# Reading a helical binder site built around an exposed tryptophan

The residue to look at first is a tryptophan on the target's surface. It is large, flat and mostly greasy, and it sits among lysines, arginines and a proline, so a binder has to offer it nonpolar cover while answering the charges around it. The target is a hemerythrin-like domain-containing protein from an unclassified member of the Acidobacteriota, and the binder is an 83-residue minibinder. Every structure and every effect described here is computed, not measured: each verdict rests on how a structure prediction model scores the interface.

Target sequence: MQAIVVERVMHDHVEMHARLSDWEAALGLLASPAFAESQRGLQQLWKLVPFFEKEVARHFREEENDLFPLIEAEHAASHPALTRFAGEHAEFNRQWQAYKRELLYCDAVGETHRVLELGRAIVQLLRQHMSREEAELLPLVVKS

Starting binder sequence: SLEDFLEALEEGEREQIDELRALRKEVRKNPGKTYLLKNGQGKEVIYDAEQALKRLEELEGRVKRMAASVKAEFIAEYEERNQ

The predicted pose of the binder on its target:
């Protein structure tokens, strides 16, 4: 049970890192002054929406339903940290919704700065979030 | 998988279209008001009701075209990989 949960979380993190790299590259294309590159970037940003809408939400739900209770059962003192990590999931969701609204109105080579700003902030938020989970939470499960 | 991606793409498309259609209904219910919407360059512009309906229809069309383009590209990539 414990090893399976950690393996699932790490597998999801590997996939999320790959999609974050794709997202960052697409944002770079969107920022281009060349219309063809900016249009390609916009298309790639739309292509990424299904992953961050469905798979990241599923991943966070698995963490809250499976990983966090497992840690809390063995490490009751971890409750404040687990609350903080759940709060980070909620913060992602809030920023994601704002990003989707800006993406709806975004046009190639128009005013793209809001999509760029929000997208880059979310990429950084998710990278930092996963790094902290890997450093602070996963070792608590693997330790006997 | 191809089916999972297409389902997620279609769901995302439907959500955005539903939001735009809800806004169109609001505009129709209040034709004497003006509306603050982003134009094609991303700048907020004040529209009367008739202009707002046209802009919202334009946005819906863009969502449909972008979703179709992403779908077509993904299917082509999937078929090429499975040749």
């Amino acid at each position: 049970m414990q090893a399976i949960v950690v393996e699932r979380v790490m597998h999801d993190h590997v996939e999320m890192h790959a999609r974050l790299s794709d997202w960052e590259a697409a944002l770079g294309l969107l920022a281009s002054p060349a219309f063809a590159e900016s249009q390609r970037g916009l298309q790639q940003l739309w292509k990424l929406v299904p992953f961050f809408e469905k798979e990241v939400a599923r991943h966070f739900r698995e963490e809250e339903n499976d990983l966090f209770p497992l840690i809390e059962a063995e490490h009751a003192a971890s409750h404040p940290a687990l609350t903080r990590f759940a709060g980070e999931h909620a913060e992602f969701n809030r920023q994601w919704q704002a990003y989707k609204r800006e993406l709806l109105y975004c046009d190639a080579v128009g005013e793209t700065h809001r999509v760029l700003e929000l997208g880059r902030a979310i990429v950084q938020l998710l990278r930092q979030h996963m790094s902290r989970e890997e450093a602070e939470l996963l070792p608590l499960v693997v330790k006997s | 998988s191809l089916e999972d991606f297409l389902e997620a793409l279609e769901e995302g498309e439907r959500e955005q279209i539903d939001e735009l259609r809800a806004l169109r209904k609001e505009v129709r219910k209040n034709p004497g008001k003006t509306y603050l919407l982003k134009n094609g360059q991303g700048k907020e512009v004040i529209y009367d009701a008739e202009q707002a309906l046209k802009r919202l229809e334009e946005l819906e069309g863009r969502v449909k075209r972008m979703a179709a383009s992403v779908k077509a590209e993904f299917i082509a990539e999937y078929e090429e990989r499975n040749q």

The tryptophan is target Trp46. In the starting model, two binder helices cover it. Helix 1 brings Gln16, and helix 2 brings Val63, Met66 and Val70. Around this center, binder Phe5, Ala8 and Leu9 rest on target Pro50, while binder Arg62 reaches the target loop at Cys106 and Asp107. The starting design is the first incumbent, and each step is judged against the incumbent of its moment.

## The loop at Gln41 and the middle of helix 2

The first step is Q41E. Binder Gln41 lies in a loop, where its backbone hydrogen-bonds to the backbone of target Glu111. Q41E, applied to this binder, yields a predicted binder equivalent to the incumbent, which stays unchanged. The backbone bond is still there in the model, probably because changing a side chain leaves the backbone groups in place.

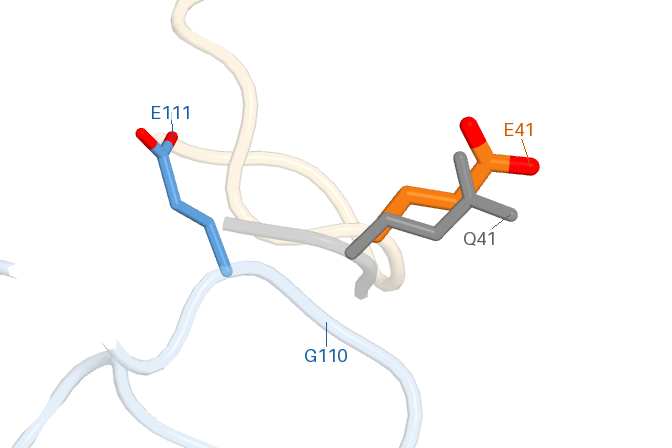
Close-up of Q41E near target Gly110 and Glu111, with the old side chain in gray, the new one in orange and the target's residues in blue. The close-ups each come from a single predicted structure, whose polar contacts are dashed; the text goes by what most predictions agree on, which may be fewer bonds.

Next comes M66Y, in helix 2. Binder Met66 lies against target Leu42, Gln43 and Trp46. With M66Y applied, binding to the target is presumably reduced, and the incumbent keeps its methionine. The model gives the variant no dependable placement, so there are no new contacts to read. One possible reason is that a rigid ring fits this spot less easily than a flexible methionine.

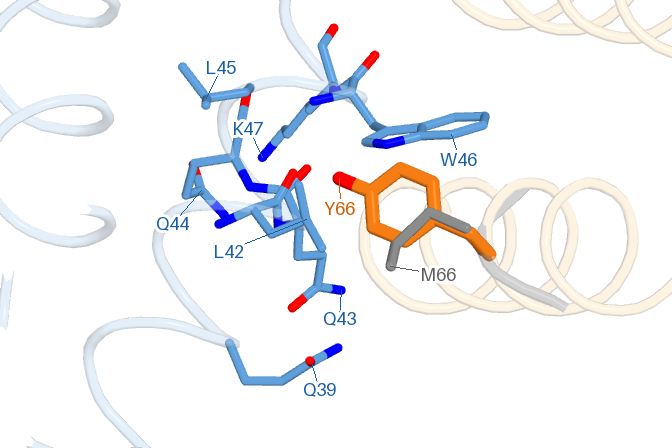
Close-up of M66Y, laid onto the earlier design's pose, with target residues 39 to 47 around it, including Leu42, Gln43 and Trp46.

## Helix 1 over Pro50

The next step pairs A8V with Q41E. Binder Ala8, in helix 1, touches target Pro50, and Gln41 makes the backbone bond already described. In the event of both replacements, predicted affinity will probably decrease, so neither is kept. Q41E alone looks neutral, which points toward A8V, perhaps because the larger side chain crowds the proline. The model is unsure of the pose, so this remains tentative.

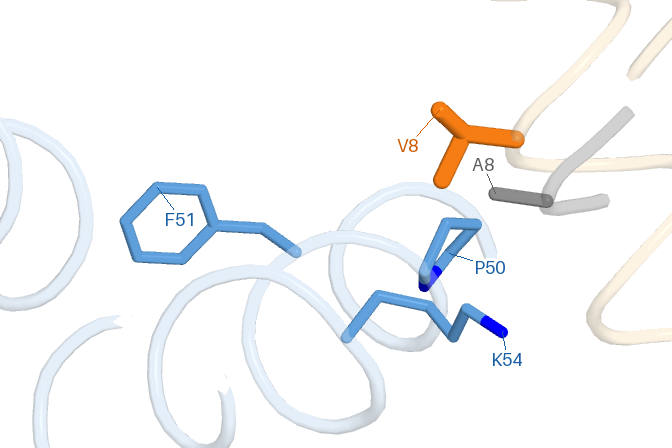
Close-up of A8V beside target Pro50, Phe51 and Lys54.

Position 8 returns with A8L, now joined by V63A. Ala8 still touches Pro50, and binder Val63, in helix 2, covers part of target Trp46. The entry for this pair lists its predicted effect on binding as unfavorable, and the incumbent stands. A larger residue at 8 and a smaller one at 63 could each disturb the fit, but the pair can't be separated, and no reliable contacts emerge.

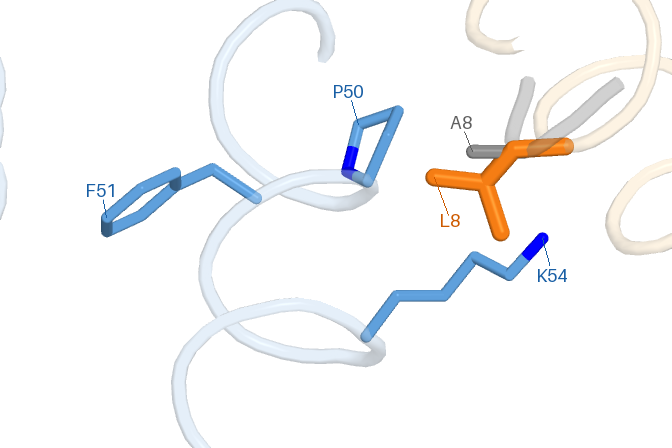
Close-up of A8L, laid onto the earlier design's pose, with target Pro50, Phe51 and Lys54.

## The Leu104 to Asp107 edge

L20A and L59I come together. Binder Leu20, in helix 1, rests on target Leu104, and binder Leu59, in helix 2, rests on target Tyr105. After these replacements, the predicted affinity for the target is lower, and both leucines stay. The binding pose is unresolved. Alanine offers Leu104 less nonpolar surface, which may contribute, though the share of L59I is unknown.

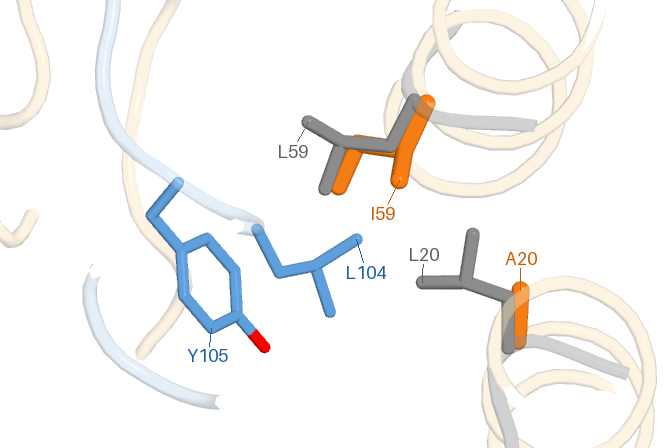
Close-up of L20A and L59I, laid onto the earlier design's pose, with target Leu104 and Tyr105.

Another pair follows: E19D and R62L. Binder Glu19, in helix 1, has only marginal contact with target Arg101. Binder Arg62, in helix 2, does much more: its side chain hydrogen-bonds to the backbone of target Leu104 and Cys106 and forms a salt bridge with target Asp107. Annotation for the binder: the pair is predicted to make it bind the target worse, so the incumbent is retained. Leucine cannot replace those polar links, a plausible cause, but E19D is present too and the new pose is unclear.

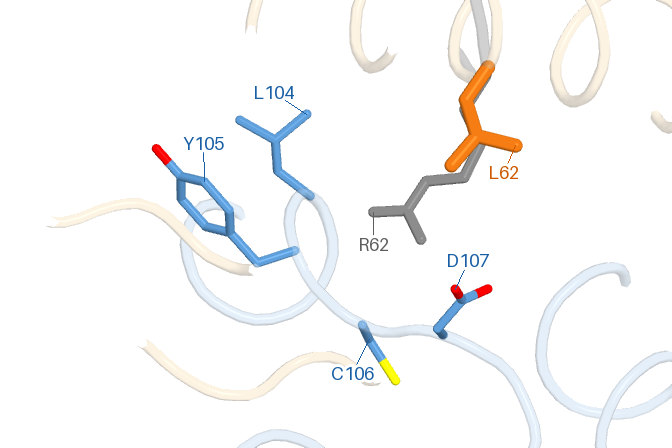
Close-up of R62L, laid onto the earlier design's pose, with target Leu104, Tyr105, Cys106 and Asp107.

## The surface of Trp46 and Lys47

Q16M and G40S are made together. Binder Gln16, in helix 1, lies against target Trp46 and Leu104, while Gly40, in a loop, just grazes target Asp107. The two replacements yield a much tighter predicted binder of the target, and both are carried forward. Met16 sits on Trp46 but no longer registers against Leu104, and Ser40 still only grazes Asp107. Methionine is less polar than glutamine, which probably suits the tryptophan, although the pair doesn't prove which replacement matters.

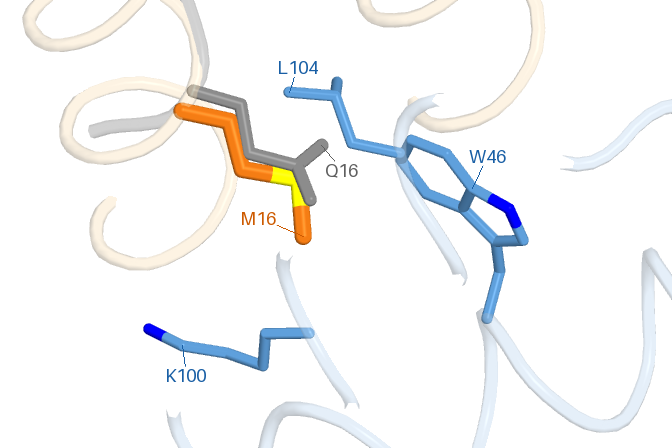
Close-up of Q16M with target Trp46, Lys100 and Leu104.

On this new incumbent, the next step is V70F with E73D, both in helix 2. Binder Val70 covers target Trp46 and Lys47. Binder Glu73 forms salt bridges with target Arg40 and Lys47 and hydrogen bonds with Gln43 and Gln44. With both applied, binding to the target is presumably reduced by a wide margin, and neither is kept. Aspartate keeps the charge on a shorter side chain, so it may reach fewer partners. V70F could equally be to blame, and the model commits to no interface.

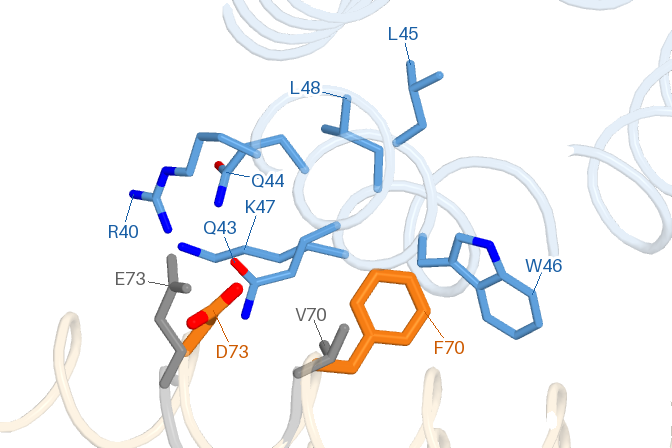
Close-up of V70F and E73D, laid onto the earlier design's pose, with target Arg40 and residues 43 to 48.

M16V and M66L then replace two methionines at once. Met16 touches target Trp46 from helix 1, and Met66 touches Leu42, Gln43 and Trp46 from helix 2. In the event of this double replacement, predicted affinity will probably drop sharply, so both methionines remain. Valine and leucine are nonpolar but shorter than methionine, so the tryptophan may lose cover. The variant's own contacts can't be trusted enough to check.

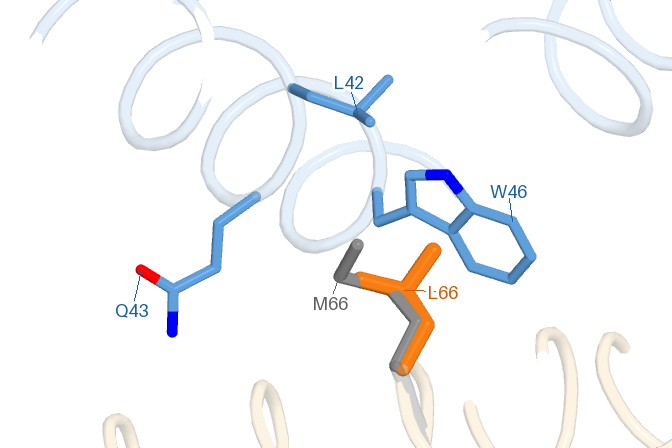
Close-up of M66L, laid onto the earlier design's pose, with target Leu42, Gln43 and Trp46.

M16L is tried with L23I. Met16 is as before, and binder Leu23, further along helix 1, has no lasting contact with the target. The entry for this pair lists its predicted effect on binding as strongly unfavorable, and the incumbent holds. Leucine is also shorter than methionine, which may matter at 16, but the contacts don't explain so large a drop.

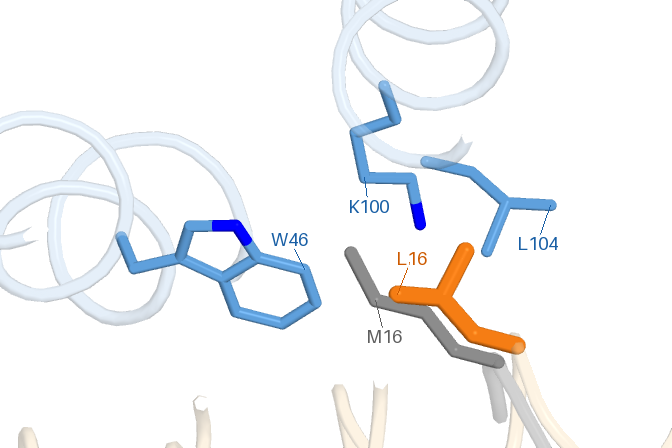
Close-up of M16L with target Trp46, Lys100 and Leu104.

## Charges at Arg101 and Asp107

L56M and R62E both fall in helix 2. Binder Leu56 has no steady target contact, and Arg62 still holds the backbone of Leu104 and Cys106 as well as Asp107. After these replacements, the predicted affinity is far lower, and neither is adopted. Glutamate would put a negative charge where Arg62 meets the negative Asp107, a likely source of repulsion. The pairing and the uncertain pose leave that unproven.

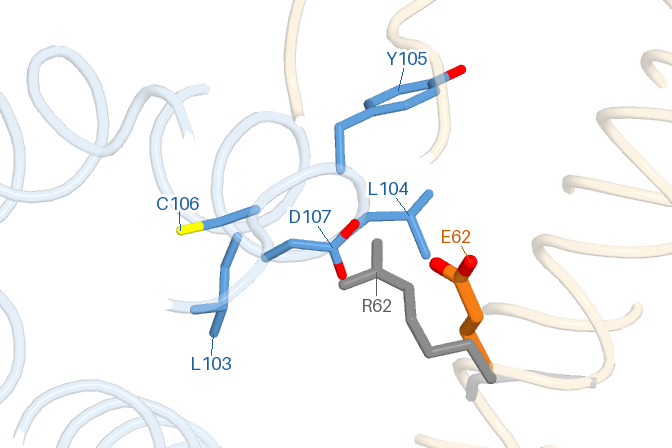
Close-up of R62E, laid onto the earlier design's pose, with target residues 103 to 107, including Asp107.

A8M and L59M come next. In the current incumbent, Ala8 touches target Pro50 and Lys54, and Leu59 rests on Tyr105. Annotation for the binder: this pair is predicted to make it bind the target far worse, so Ala8 and Leu59 stay. As with valine and leucine, methionine at 8 is bulkier than alanine and may crowd the proline. L59M may also contribute, and no settled contacts are available.

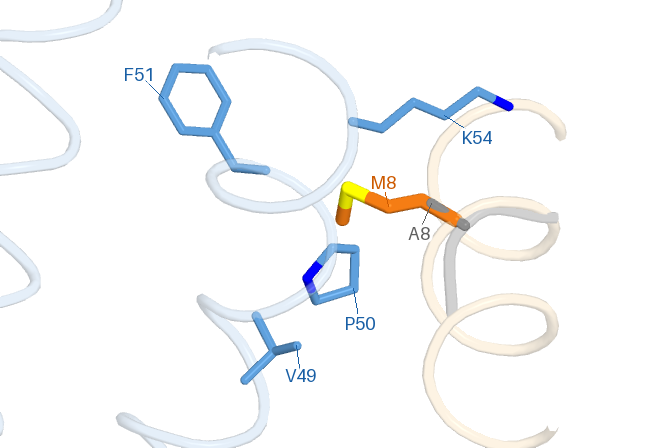
Close-up of A8M, laid onto the earlier design's pose, with target Val49, Pro50, Phe51 and Lys54.

E19L is a single replacement. In this incumbent, Glu19 forms a full salt bridge with target Arg101. E19L yields a far looser predicted binder of the target, and the glutamate is kept. Leucine has no charge to offer the arginine, which is the likely reason, even though the model gives no firm pose for the variant.

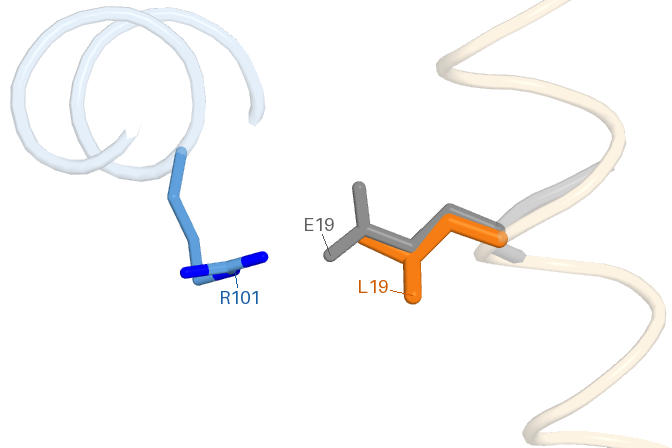
Close-up of E19L, laid onto the earlier design's pose, with target Arg101.

## Both ends of helix 2's contact face

R62G and E73D touch two polar anchors. Arg62 serves the Leu104 to Asp107 stretch, and Glu73 serves Arg40, Gln43, Gln44 and Lys47. With both applied, binding to the target is presumably much reduced, and the incumbent is unchanged. Glycine has no side chain with which to replace arginine's contacts, so a loss there is plausible. The shortened acid at 73 may add to it, and the predicted pose is too uncertain to apportion blame.

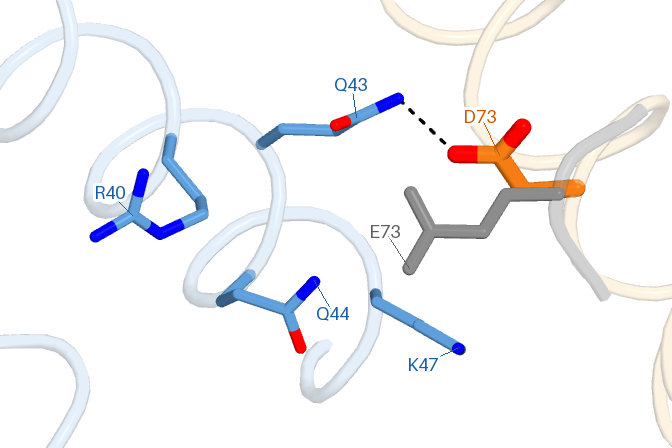
Close-up of E73D with target Arg40, Gln43, Gln44 and Lys47.

R62L returns, this time with M66W. Arg62 has the same polar partners, and Met66 the same place against Leu42, Gln43 and Trp46. In the event of this pair, predicted affinity will probably fall steeply, so neither goes forward. Tryptophan is much bulkier than methionine and may not fit, while leucine again gives up arginine's polar links. The model doesn't settle the arrangement.

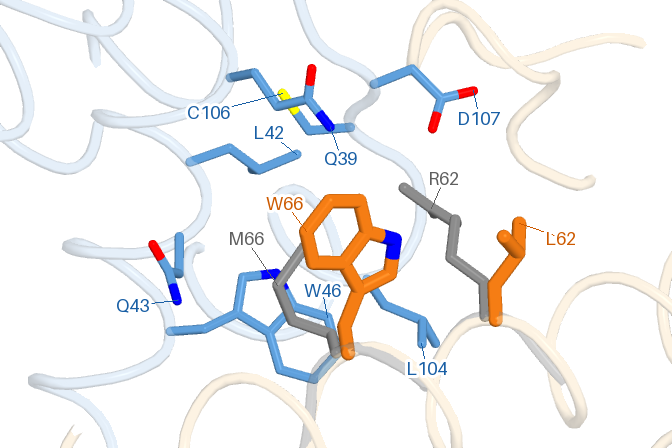
Close-up of R62L and M66W, laid onto the earlier design's pose, with target Gln39, Leu42, Gln43, Trp46, Leu104, Cys106 and Asp107.

## From Pro50 back to Asp107

L9I is joined by K43N. Binder Leu9, in helix 1, leans on target Pro50, and binder Lys43, in strand 2, brushes target Glu111. The entry for the pair lists its predicted effect on binding as strongly unfavorable, and both original residues stay. K43N removes a positive charge near a glutamate, but that contact is slight. The contacts don't account for the size of the fall.

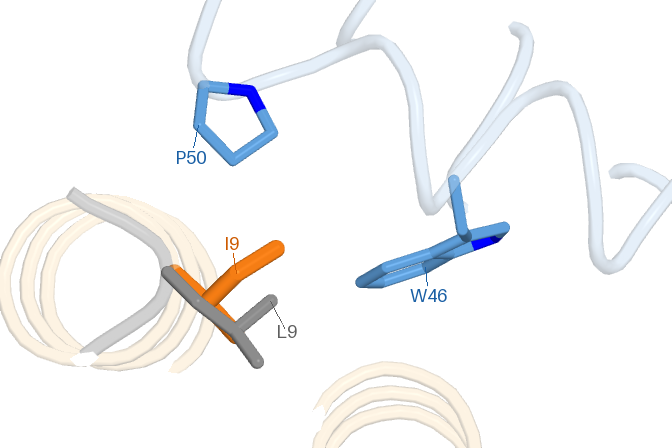
Close-up of L9I with target Trp46 and Pro50.

R62F now stands alone. It removes the arginine that hydrogen-bonds to the backbone of Leu104 and Cys106 and pairs with Asp107. After R62F, the predicted affinity for the target is higher, and the phenylalanine joins the incumbent. Phe62 lies against target Leu42, Trp46, Leu104, Cys106 and Asp107, while binder Arg55 gains a salt bridge with Asp107. A broad aromatic side chain probably suits this partly greasy patch, with Arg55 now answering the acid.

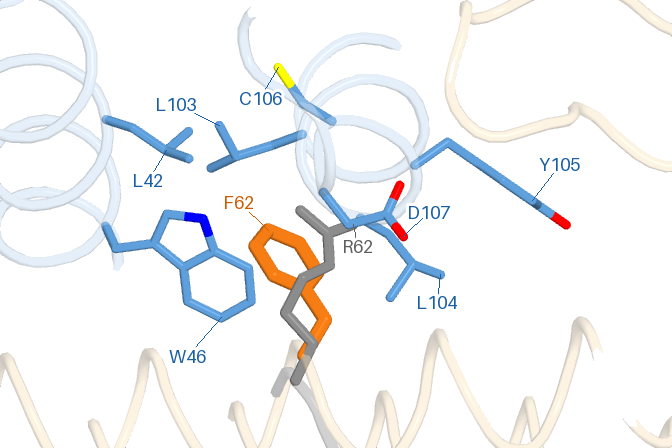
Close-up of R62F with target Leu42, Trp46 and residues 103 to 107.

R55L tests that new partner. Binder Arg55, in helix 2, holds the salt bridge with target Asp107. Annotation for the binder: R55L is predicted to make it bind the target far worse, so Arg55 remains. Leucine cannot pair with the aspartate's charge, the probable reason, though the variant's pose is unresolved.

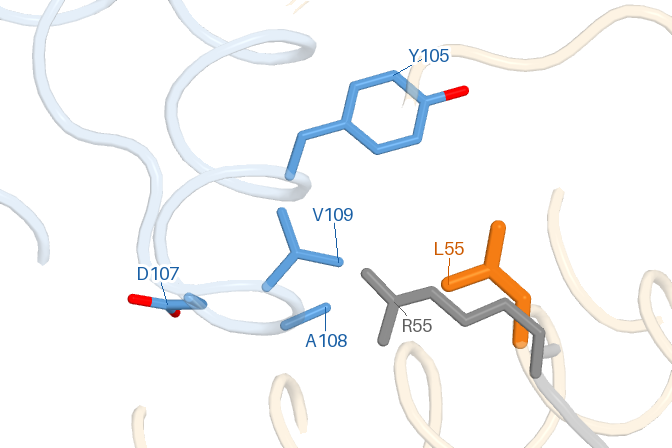
Close-up of R55L with target Tyr105, Asp107, Ala108 and Val109.

## The Trp46, Val49 and Lys100 surface

G12F and L37F are made together. Binder Gly12, in helix 1, has no steady contact with the target, and binder Leu37, in strand 1, only skims Tyr105. The pair yields a tighter predicted binder of the target, and both are carried forward. Phe12 covers target Trp46, Val49 and Lys100, Phe37 has no steady contact, and Leu9 loses its hold on Pro50. The added nonpolar surface at 12 is the likelier benefit, but L37F isn't tested separately.

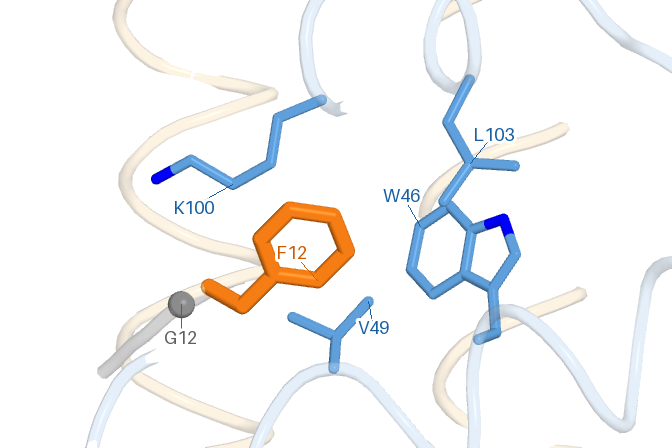
Close-up of G12F with target Trp46, Val49, Lys100 and Leu103.

## The assembled interface

This last incumbent is the best design overall. It carries G12F, Q16M, L37F, G40S and R62F, and is predicted to bind far better than the starting design.

Final binder sequence: SLEDFLEALEEFEREMIDELRALRKEVRKNPGKTYLFKNSQGKEVIYDAEQALKRLEELEGFVKRMAASVKAEFIAEYEERNQ

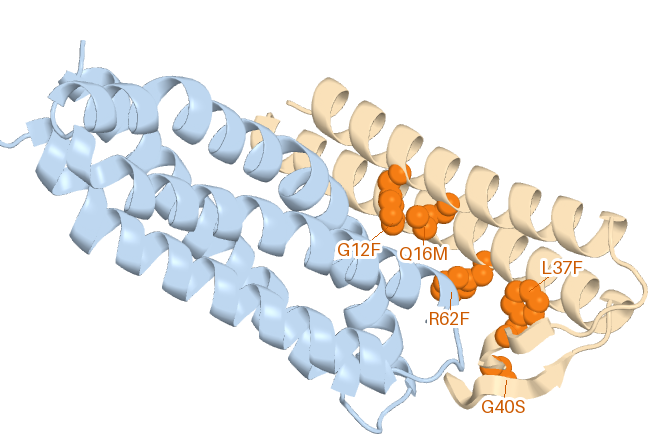
The whole final complex, with the target in pale blue, the binder in pale orange and the side chains that differ from the start as orange spheres.

## What this target wants from a binder

The predictions favor nonpolar cover over target Trp46 and its neighbors, framed by well-placed charges. On helix 1, methionine at 16 and phenylalanine at 12 look favorable, though each arrived with a partner. Alanine at 8 seems best left small, since valine, leucine and methionine all accompany losses there. On helix 2, methionine at 66 is preferred: tyrosine alone is worse, and leucine and tryptophan do poorly in pairs.

Position 62 rewards a particular side chain, not just any nonpolar one. Phenylalanine alone improves on arginine, whereas leucine, glutamate and glycine all appear in losing pairs. Once Phe62 is present, the predictions strongly favor Arg55 opposite target Asp107.

Elsewhere, keep acids facing the target's bases. Glu19 opposite Arg101 has direct support from E19L, while Glu73 near Arg40 and Lys47 has only paired evidence, with aspartate in both cases. Glu11 and Glu77 make similar salt bridges, with Lys54 and Lys47, but are never varied. Avoid giving up these charges, enlarging position 8, or assuming that one nonpolar residue can stand in for another.